Q: How does a binder grip a surface where greasy side chains lie right beside acids and bases? That is the problem at this site on the ribonuclease VapC.

The target sequence is: MIVLDTSALLDFLIGRPQKPRLLSRIAEDADLHAPHLIDVEALHALGRLVRTGVVSPERAAEARADAGSLTITRYPLGAMADRVWALRDNLSAYGASFVALAEALAAPLVTCDRRLARVSRHYVDVEAF

The starting nanobody is: QVQLQESGGGLVQPGGSLRLSCIASGRTDGIFIMGWFRQVPGKERTFVSGIRWKGGDIYYVNSVKGRFTISRDRAKNTVYLQMNSLKPEDTAVYYCAAFDLRGGLLYWGQGTQVTVSS

The predicted pose of the binder on its target:
Amino acid sequence: MIVLDTSALLDFLIGRPQKPRLLSRIAEDADLHAPHLIDVEALHALGRLVRTGVVSPERAAEARADAGSLTITRYPLGAMADRVWALRDNLSAYGASFVALAEALAAPLVTCDRRLARVSRHYVDVEAF
Amino acid sequence: QVQLQESGGGLVQPGGSLRLSCIASGRTDGIFIMGWFRQVPGKERTFVSGIRWKGGDIYYVNSVKGRFTISRDRAKNTVYLQMNSLKPEDTAVYYCAAFDLRGGLLYWGQGTQVTVSS
Repeated sequence: MIVLDTSALLDFLIGRPQKPRLLSRIAEDADLHAPHLIDVEALHALGRLVRTGVVSPERAAEARADAGSLTITRYPLGAMADRVWALRDNLSAYGASFVALAEALAAPLVTCDRRLARVSRHYVDVEAF
Repeated sequence: QVQLQESGGGLVQPGGSLRLSCIASGRTDGIFIMGWFRQVPGKERTFVSGIRWKGGDIYYVNSVKGRFTISRDRAKNTVYLQMNSLKPEDTAVYYCAAFDLRGGLLYWGQGTQVTVSS
């Protein structure tokens, strides 16, 4: 059981930069968990990558289809809102949502975001890639 | 679900070449990445090379860049690893792997031995 954040999801789906250890880690644990927020963040980040020419529209469409095929258990924010609010001095609401879920599930947070990893390891087990 | 059959391993001299093949069968419609890992006795399997099935993006570990070439034939559900300029440190059991986006996520072949020895 792992909590997957948006940075790890996109690096896994797009594969740039190459992260073979992330690929192996996700493959070893098919029990993926995330807040529903991950879907909004993924769309926002993909849109930005297309607008800036980093990712083609075709590659982004493939990544969206792959995200839809990937089995992830999703959780509503409302169950975590009090904890997200409590974390506001150290984490954005976005980052705090992933940390709060990882706390609630007693599961490691898998991320490719170094800033999130640095702060989050004060609260949960973090596997940074 | 997905079955992988490797071939092409063997014994070669340093500087020699081998071509590994891996055929996927079964429920192959969810395959996202295919590739190769290798294992030296007493150590964990380590990534060698991978290829995204639809987009064709290719990944190599640094120690094989410029020497190994991965390719695929989607019509045959086959991935290849052309291994050139082989070194004694390339000696390992090479495993084909398929990453599936649905449950089960990673499938393995039986392994094929590659031995590079003078």

A: It has to cover the hydrophobic groups while accommodating the charges. With each chain numbered sequentially, not by an antibody scheme, binder Phe32, Ile33 and Phe99 cover a helical patch that includes target Phe12, Leu13 and Leu23. Nearby are the target's charged Arg59, Glu62 and Asp66. All structures and binding effects here are computed estimates awaiting experimental confirmation.

Q: Call the best design so far the template. If it carries p.Gly55Arg, does binding get stronger?

A: No, predicted binding stays about the same. Gly55 in CDR2 only grazes target Glu62. Arginine forms a salt bridge with it but also lies against target Arg59, so attraction and repulsion may cancel. The template stays.

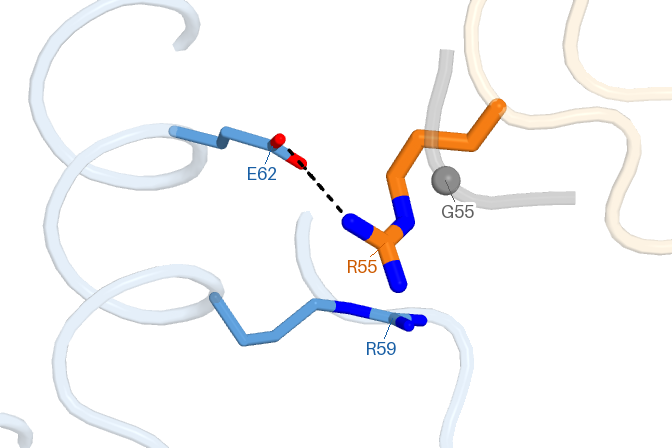
The change p.Gly55Arg beside target Arg59 and Glu62, with the old side chain gray, the new one orange and target residues blue. These views use one predicted model apiece and draw its polar contacts as dashes; the text goes by what most predictions agree on, which may be fewer bonds.

Q: Does p.Arg102Lys tend to improve or spoil binding?

A: It seems to do neither in the predictions, so it is not kept. This CDR3 arginine only brushes target Ser69, and lysine, with the same charge, brushes Ser69 and Thr71. Contacts elsewhere come and go without evident net benefit.

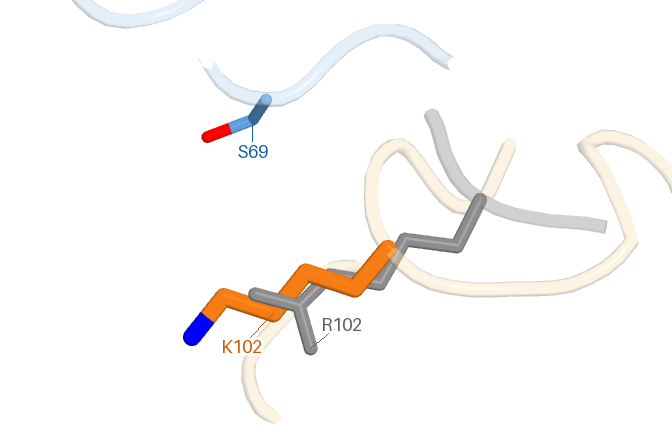
The change p.Arg102Lys near target Ser69.

Q: Can you tell me whether p.Ile33Val, p.Gly55Arg and p.Asp57Gly together improve or worsen binding?

A: They improve predicted binding, and this mutant becomes the template. Val33 in CDR1 keeps isoleucine's contact with target Leu23, and Arg55 again pairs with target Glu62. Gly57 in CDR2 gives up aspartate's salt bridges to target Arg16 and Arg59, while binder Tyr59 and Leu106 gain contacts with target Lys19 and Glu28, respectively. No single change can take the credit, but those lost bridges appear dispensable in this combination.

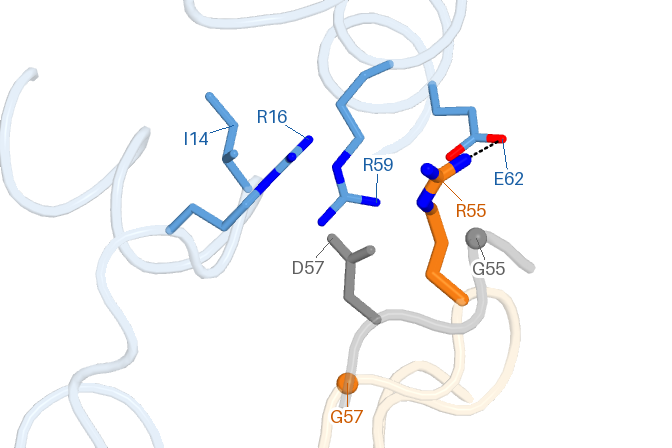
The changes p.Gly55Arg and p.Asp57Gly with target Ile14, Arg16, Arg59 and Glu62.

Q: Should I expect p.Leu101Phe to boost binding?

A: No, expect a steep decline. Leu101 in CDR3 nestles against target Asp66, Ser69 and Leu70, and its backbone hydrogen-bonds to that of target Thr71. The mutant has no reliably modelled position on the target, so it is only an inference that a rigid ring fits this spot poorly. Leucine stays.

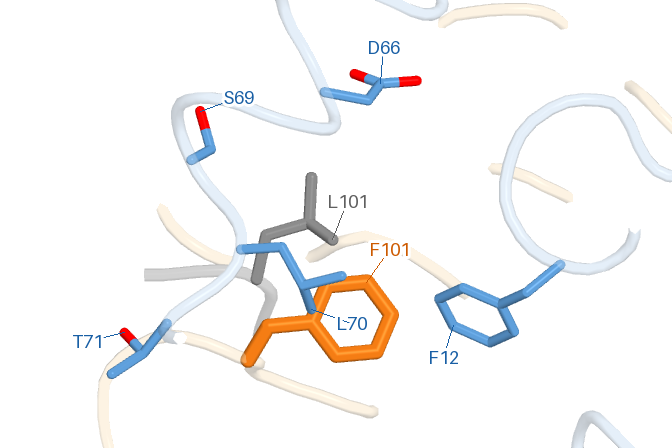
The change p.Leu101Phe among target Phe12, Asp66, Ser69, Leu70 and Thr71.

Q: If the binder carries p.Leu101Tyr, does binding get stronger?

A: No, it is predicted to weaken greatly, and leucine again stays. A hydroxyl could in principle bond to target Asp66 or Ser69, which leucine touches, but no dependable complex emerges. The two results suggest that aromatic bulk is the trouble.

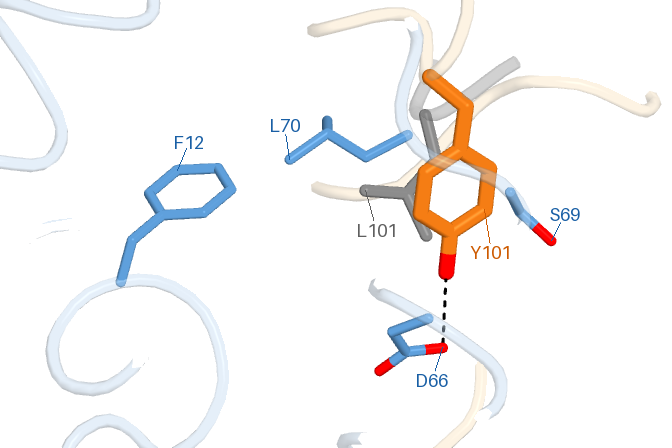
The change p.Leu101Tyr among target Phe12, Asp66, Ser69 and Leu70.

Q: Do p.Lys54Arg and p.Gly104Ser together tend to improve or spoil binding?

A: They tend to improve it in the predictions, and both enter the template. Lys54 in CDR2 hardly reaches target Glu62, whereas arginine's broad guanidinium group bridges to both Glu62 and Asp66. In CDR3, Gly104 skims target Ala30 and Thr71, while serine rests on Ala30 and hydrogen-bonds to the Thr71 backbone. Either change, or both, could explain the gain.

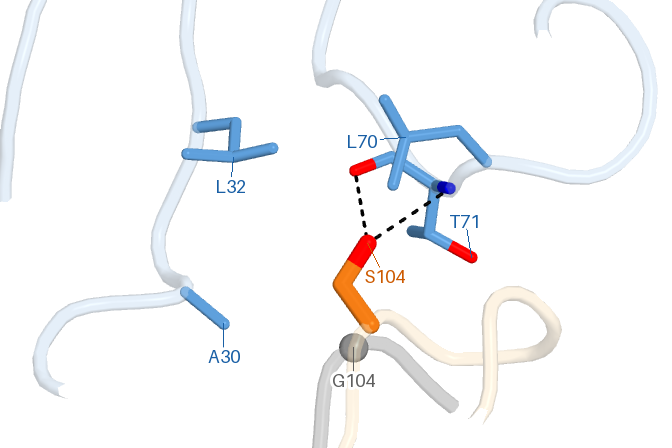
The change p.Gly104Ser with target Ala30, Leu32, Leu70 and Thr71.

Q: Does p.Phe32Leu with p.Arg55Tyr improve or worsen binding?

A: It worsens predicted binding sharply, and neither is kept. Phe32 in CDR1 spans target Phe12, Leu13 and Asp66, but the smaller leucine reaches only Phe12. Tyr55 still lies on target Arg59 but cannot form a salt bridge with target Glu62, and binder Arg54 loses its bridge to that acid too. Lost packing and lost charge pairing may both contribute.

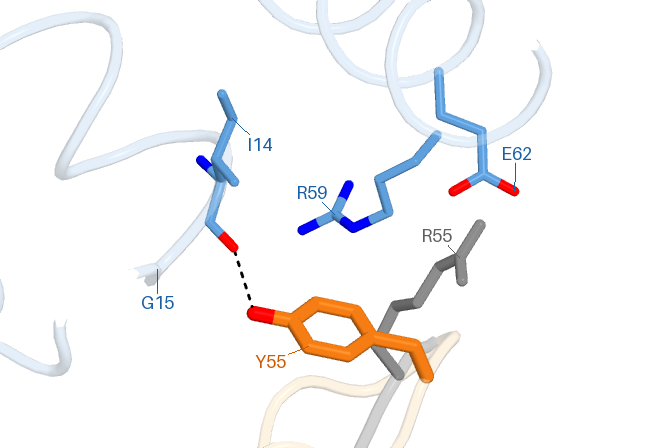
The change p.Arg55Tyr with target Ile14, Gly15, Arg59 and Glu62.

Q: Should I expect a boost from p.Arg55Tyr, p.Ile58Ser and p.Leu101Trp?

A: No, expect a large decline, so the template stands. The mutant removes the charge facing target Glu62, shrinks a CDR2 residue whose backbone bonds to target Gln18, and puts a still larger ring at binder position 101. That last fits the earlier aromatic results, but the binder's placement is too uncertain to describe new contacts, and the blame cannot be divided.

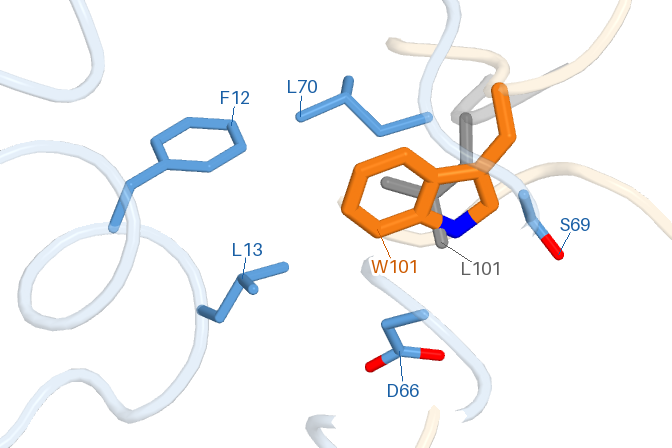
The change p.Leu101Trp among target Phe12, Leu13, Asp66, Ser69 and Leu70.

Q: If the binder carries p.Arg55Tyr alone, does binding get stronger?

A: No, it is predicted to weaken, and arginine stays. Tyrosine touches target Arg59 and Glu62, but that apparently does not replace the salt bridge in this template. The drop is smaller than when p.Phe32Leu accompanies it, suggesting that losing Phe32 has its own cost.

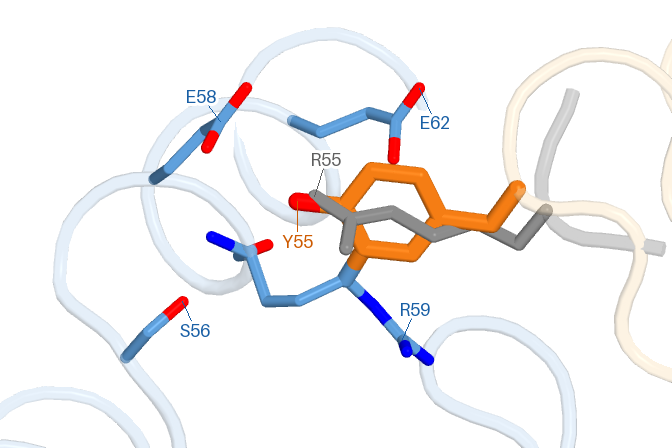
The change p.Arg55Tyr with target Ser56, Glu58, Arg59 and Glu62.

Q: Do p.Arg102Lys, p.Gly103Pro and p.Leu106Val tend to improve or spoil binding?

A: They tend to spoil modelled binding and are dropped. In CDR3, Gly103 makes a backbone hydrogen bond to target Thr71, which proline, rigid and lacking an amide hydrogen, does not. Binder Leu101 also loses its bond to Thr71, and Ser104 comes off target Ala30. Lys102 remains peripheral, while Val106 touches target Ala27 instead of Glu28. A distorted loop is plausible, though proline's effect is not isolated.

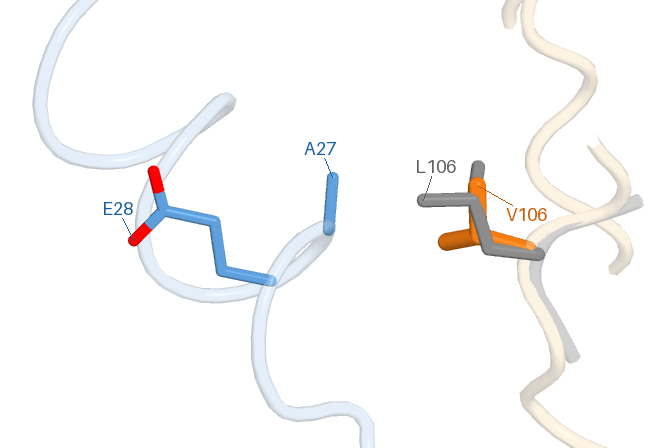
The change p.Leu106Val beside target Ala27 and Glu28.

Q: Can you tell me whether p.Gly57Thr improves or worsens binding?

A: It improves computed binding and joins the template. Glycine scarcely meets target Gln18, whereas threonine supplies a compact, uncharged side chain that sits against it. Framework Phe47 also gains contact with target Leu23. The added packing seems to outweigh a lost hydrogen bond from binder Arg52 to the target Phe12 backbone.

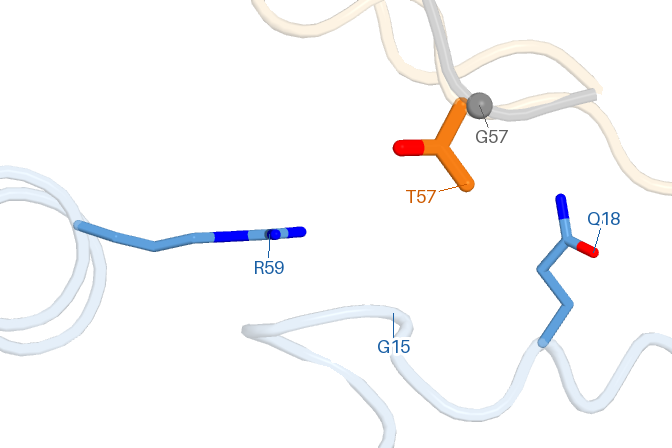
The change p.Gly57Thr with target Gly15, Gln18 and Arg59.

Q: Should I expect p.Arg102Lys to boost binding in this template?

A: No, expect no change, so arginine remains. It only skirts target Ser69 and Thr71, and lysine only Ser69, which probably leaves little to gain or lose.

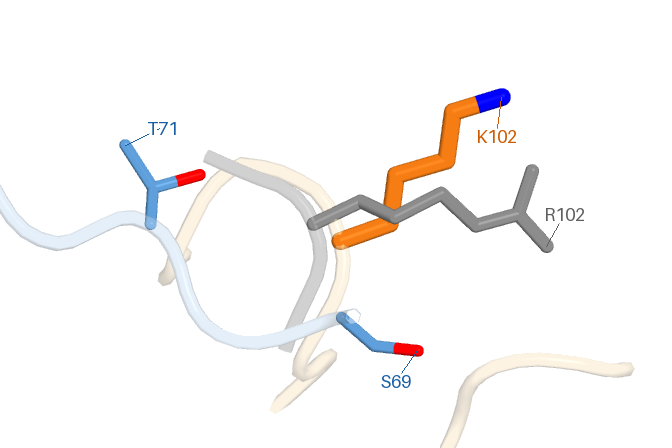
The change p.Arg102Lys near target Ser69 and Thr71.

Q: If the binder carries p.Ile58Phe, does binding get stronger?

A: No, the prediction is much weaker binding, and isoleucine stays. Both residues make the backbone hydrogen bond to target Gln18. Binder Tyr59 loses contact with target Lys19, while Arg52 regains its bond to target Phe12. These small shifts do not explain so large a loss.

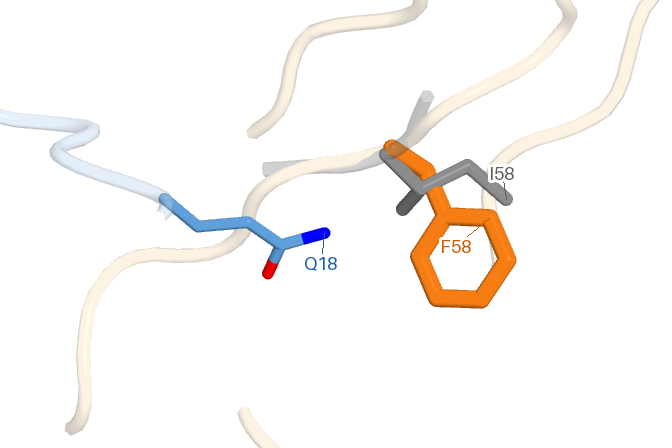
The change p.Ile58Phe beside target Gln18.

Q: Do p.Arg52Thr, p.Arg102Lys and p.Leu105Ile tend to improve or spoil binding?

A: They tend to improve predicted binding, and all three are carried forward. Arg52 in CDR2 hydrogen-bonds to the backbone of target Leu13 and Ile14, but sits near the positive target Arg59. Threonine makes no lasting contact, so relief from repulsion may outweigh the lost bonds. That is tentative, since the CDR3 changes come with it, although Lys102 still only brushes target Ser69 and Thr71, and Ile105 target Ala30.

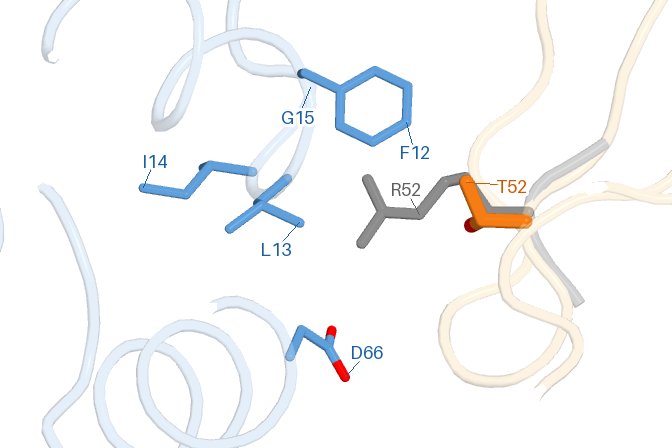
The change p.Arg52Thr with target Phe12, Leu13, Ile14, Gly15 and Asp66.

Q: Do p.Thr57Ile, p.Tyr59Arg and p.Leu101Pro improve or worsen binding?

A: They worsen it greatly in the predictions, and none is kept. Thr57 rests on target Gln18, and the Tyr59 ring in CDR2 lies across target Gln18, Lys19, Pro20 and Leu23. Arginine could bring a like charge near that lysine, while Pro101 could disturb the backbone pairing with target Thr71. Without a trustworthy structure for the mutant, these remain guesses.

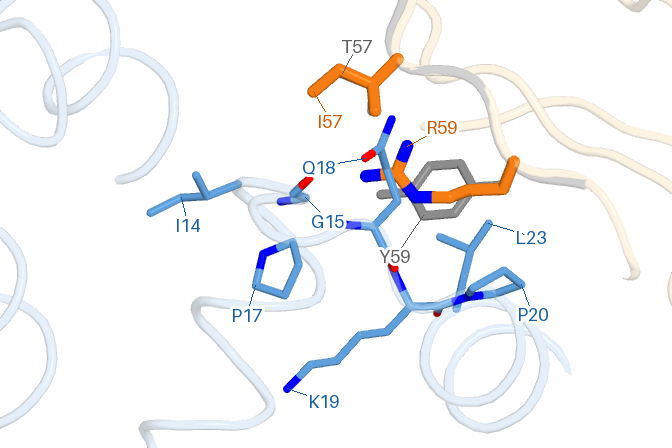
The changes p.Tyr59Arg and p.Thr57Ile, laid onto the template's pose, near target Gln18, Lys19, Pro20 and Leu23.

Q: Should I expect a boost from p.Phe32Tyr, p.Arg55Met and p.Leu106Phe?

A: No, expect a severe decline, leaving the template as it is. Tyr32 adds a hydroxyl where phenylalanine meets target Phe12 and Leu13, Met55 has no charge for target Glu62, and Phe106 adds bulk where leucine meets target Ala27 and Glu28. Any could hurt, but the modelled arrangement is too uncertain to show how.

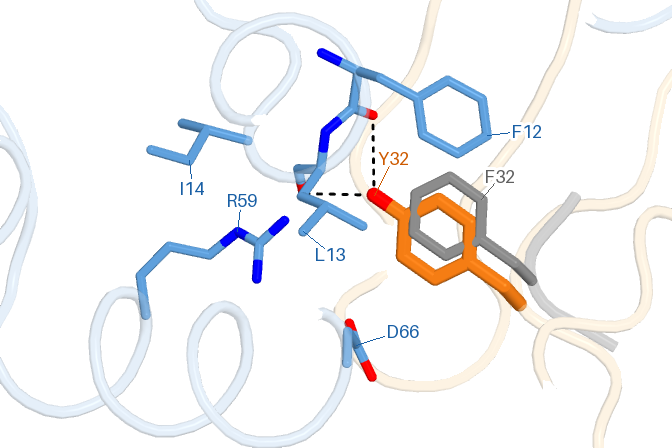
The change p.Phe32Tyr with target Phe12, Leu13, Ile14, Arg59 and Asp66.

Q: If the binder carries p.Asp100Val, does binding get stronger?

A: Yes, it is predicted to strengthen, and this mutant becomes the template. Neither residue at this CDR3 position consistently touches the target, but binder Lys102 gains a backbone-to-backbone hydrogen bond with target Ser69. Valine favors an extended backbone and may help by shaping the loop.

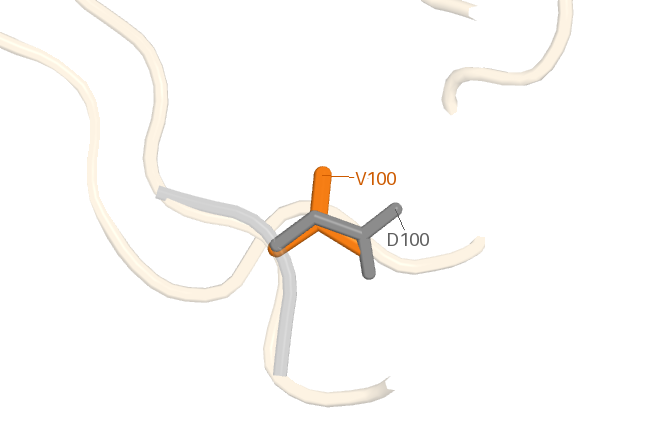
The change p.Asp100Val, with no target residue close enough to be drawn.

Q: Which design is best overall?

A: That one, which is predicted to bind far better than the start, with a confidently modelled interface. It carries p.Ile33Val, p.Arg52Thr, p.Lys54Arg, p.Gly55Arg, p.Asp57Thr, p.Asp100Val, p.Arg102Lys, p.Gly104Ser and p.Leu105Ile.

Its sequence is: QVQLQESGGGLVQPGGSLRLSCIASGRTDGIFVMGWFRQVPGKERTFVSGITWRRGTIYYVNSVKGRFTISRDRAKNTVYLQMNSLKPEDTAVYYCAAFVLKGSILYWGQGTQVTVSS

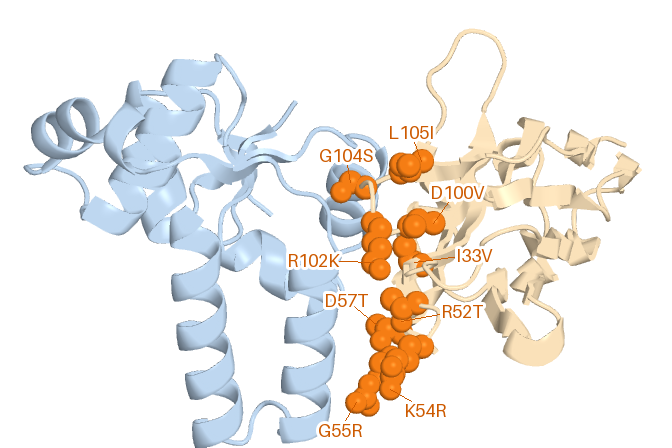
The whole final complex, with the target pale blue, the binder pale orange and side chains that differ from the start as orange spheres.

Q: What does this target want from a binder?

A: The predictions favor aromatic cover for the target's helices, with binder Phe32 and Phe99 on target Phe12, Phe47 and Tyr59 on target Pro20 and Leu23, and Phe37 on target Ser24 and Glu28. In CDR2 they favor arginines at 54 and 55 facing target Glu62, threonine at 57 against target Gln18, and perhaps a small neutral residue at 52. In CDR3 they favor valine at 100, leucine at 101 and small residues at 103 and 104, in a loop that hydrogen-bonds to target Ser69 and Thr71. Arginine and lysine serve about equally at 102.

They disfavor aromatic rings at binder position 101, phenylalanine at 58 and tyrosine at 55. Replacing Phe32 or Tyr59, or putting proline at 101 or 103, also looks risky, though that evidence comes only from combined changes.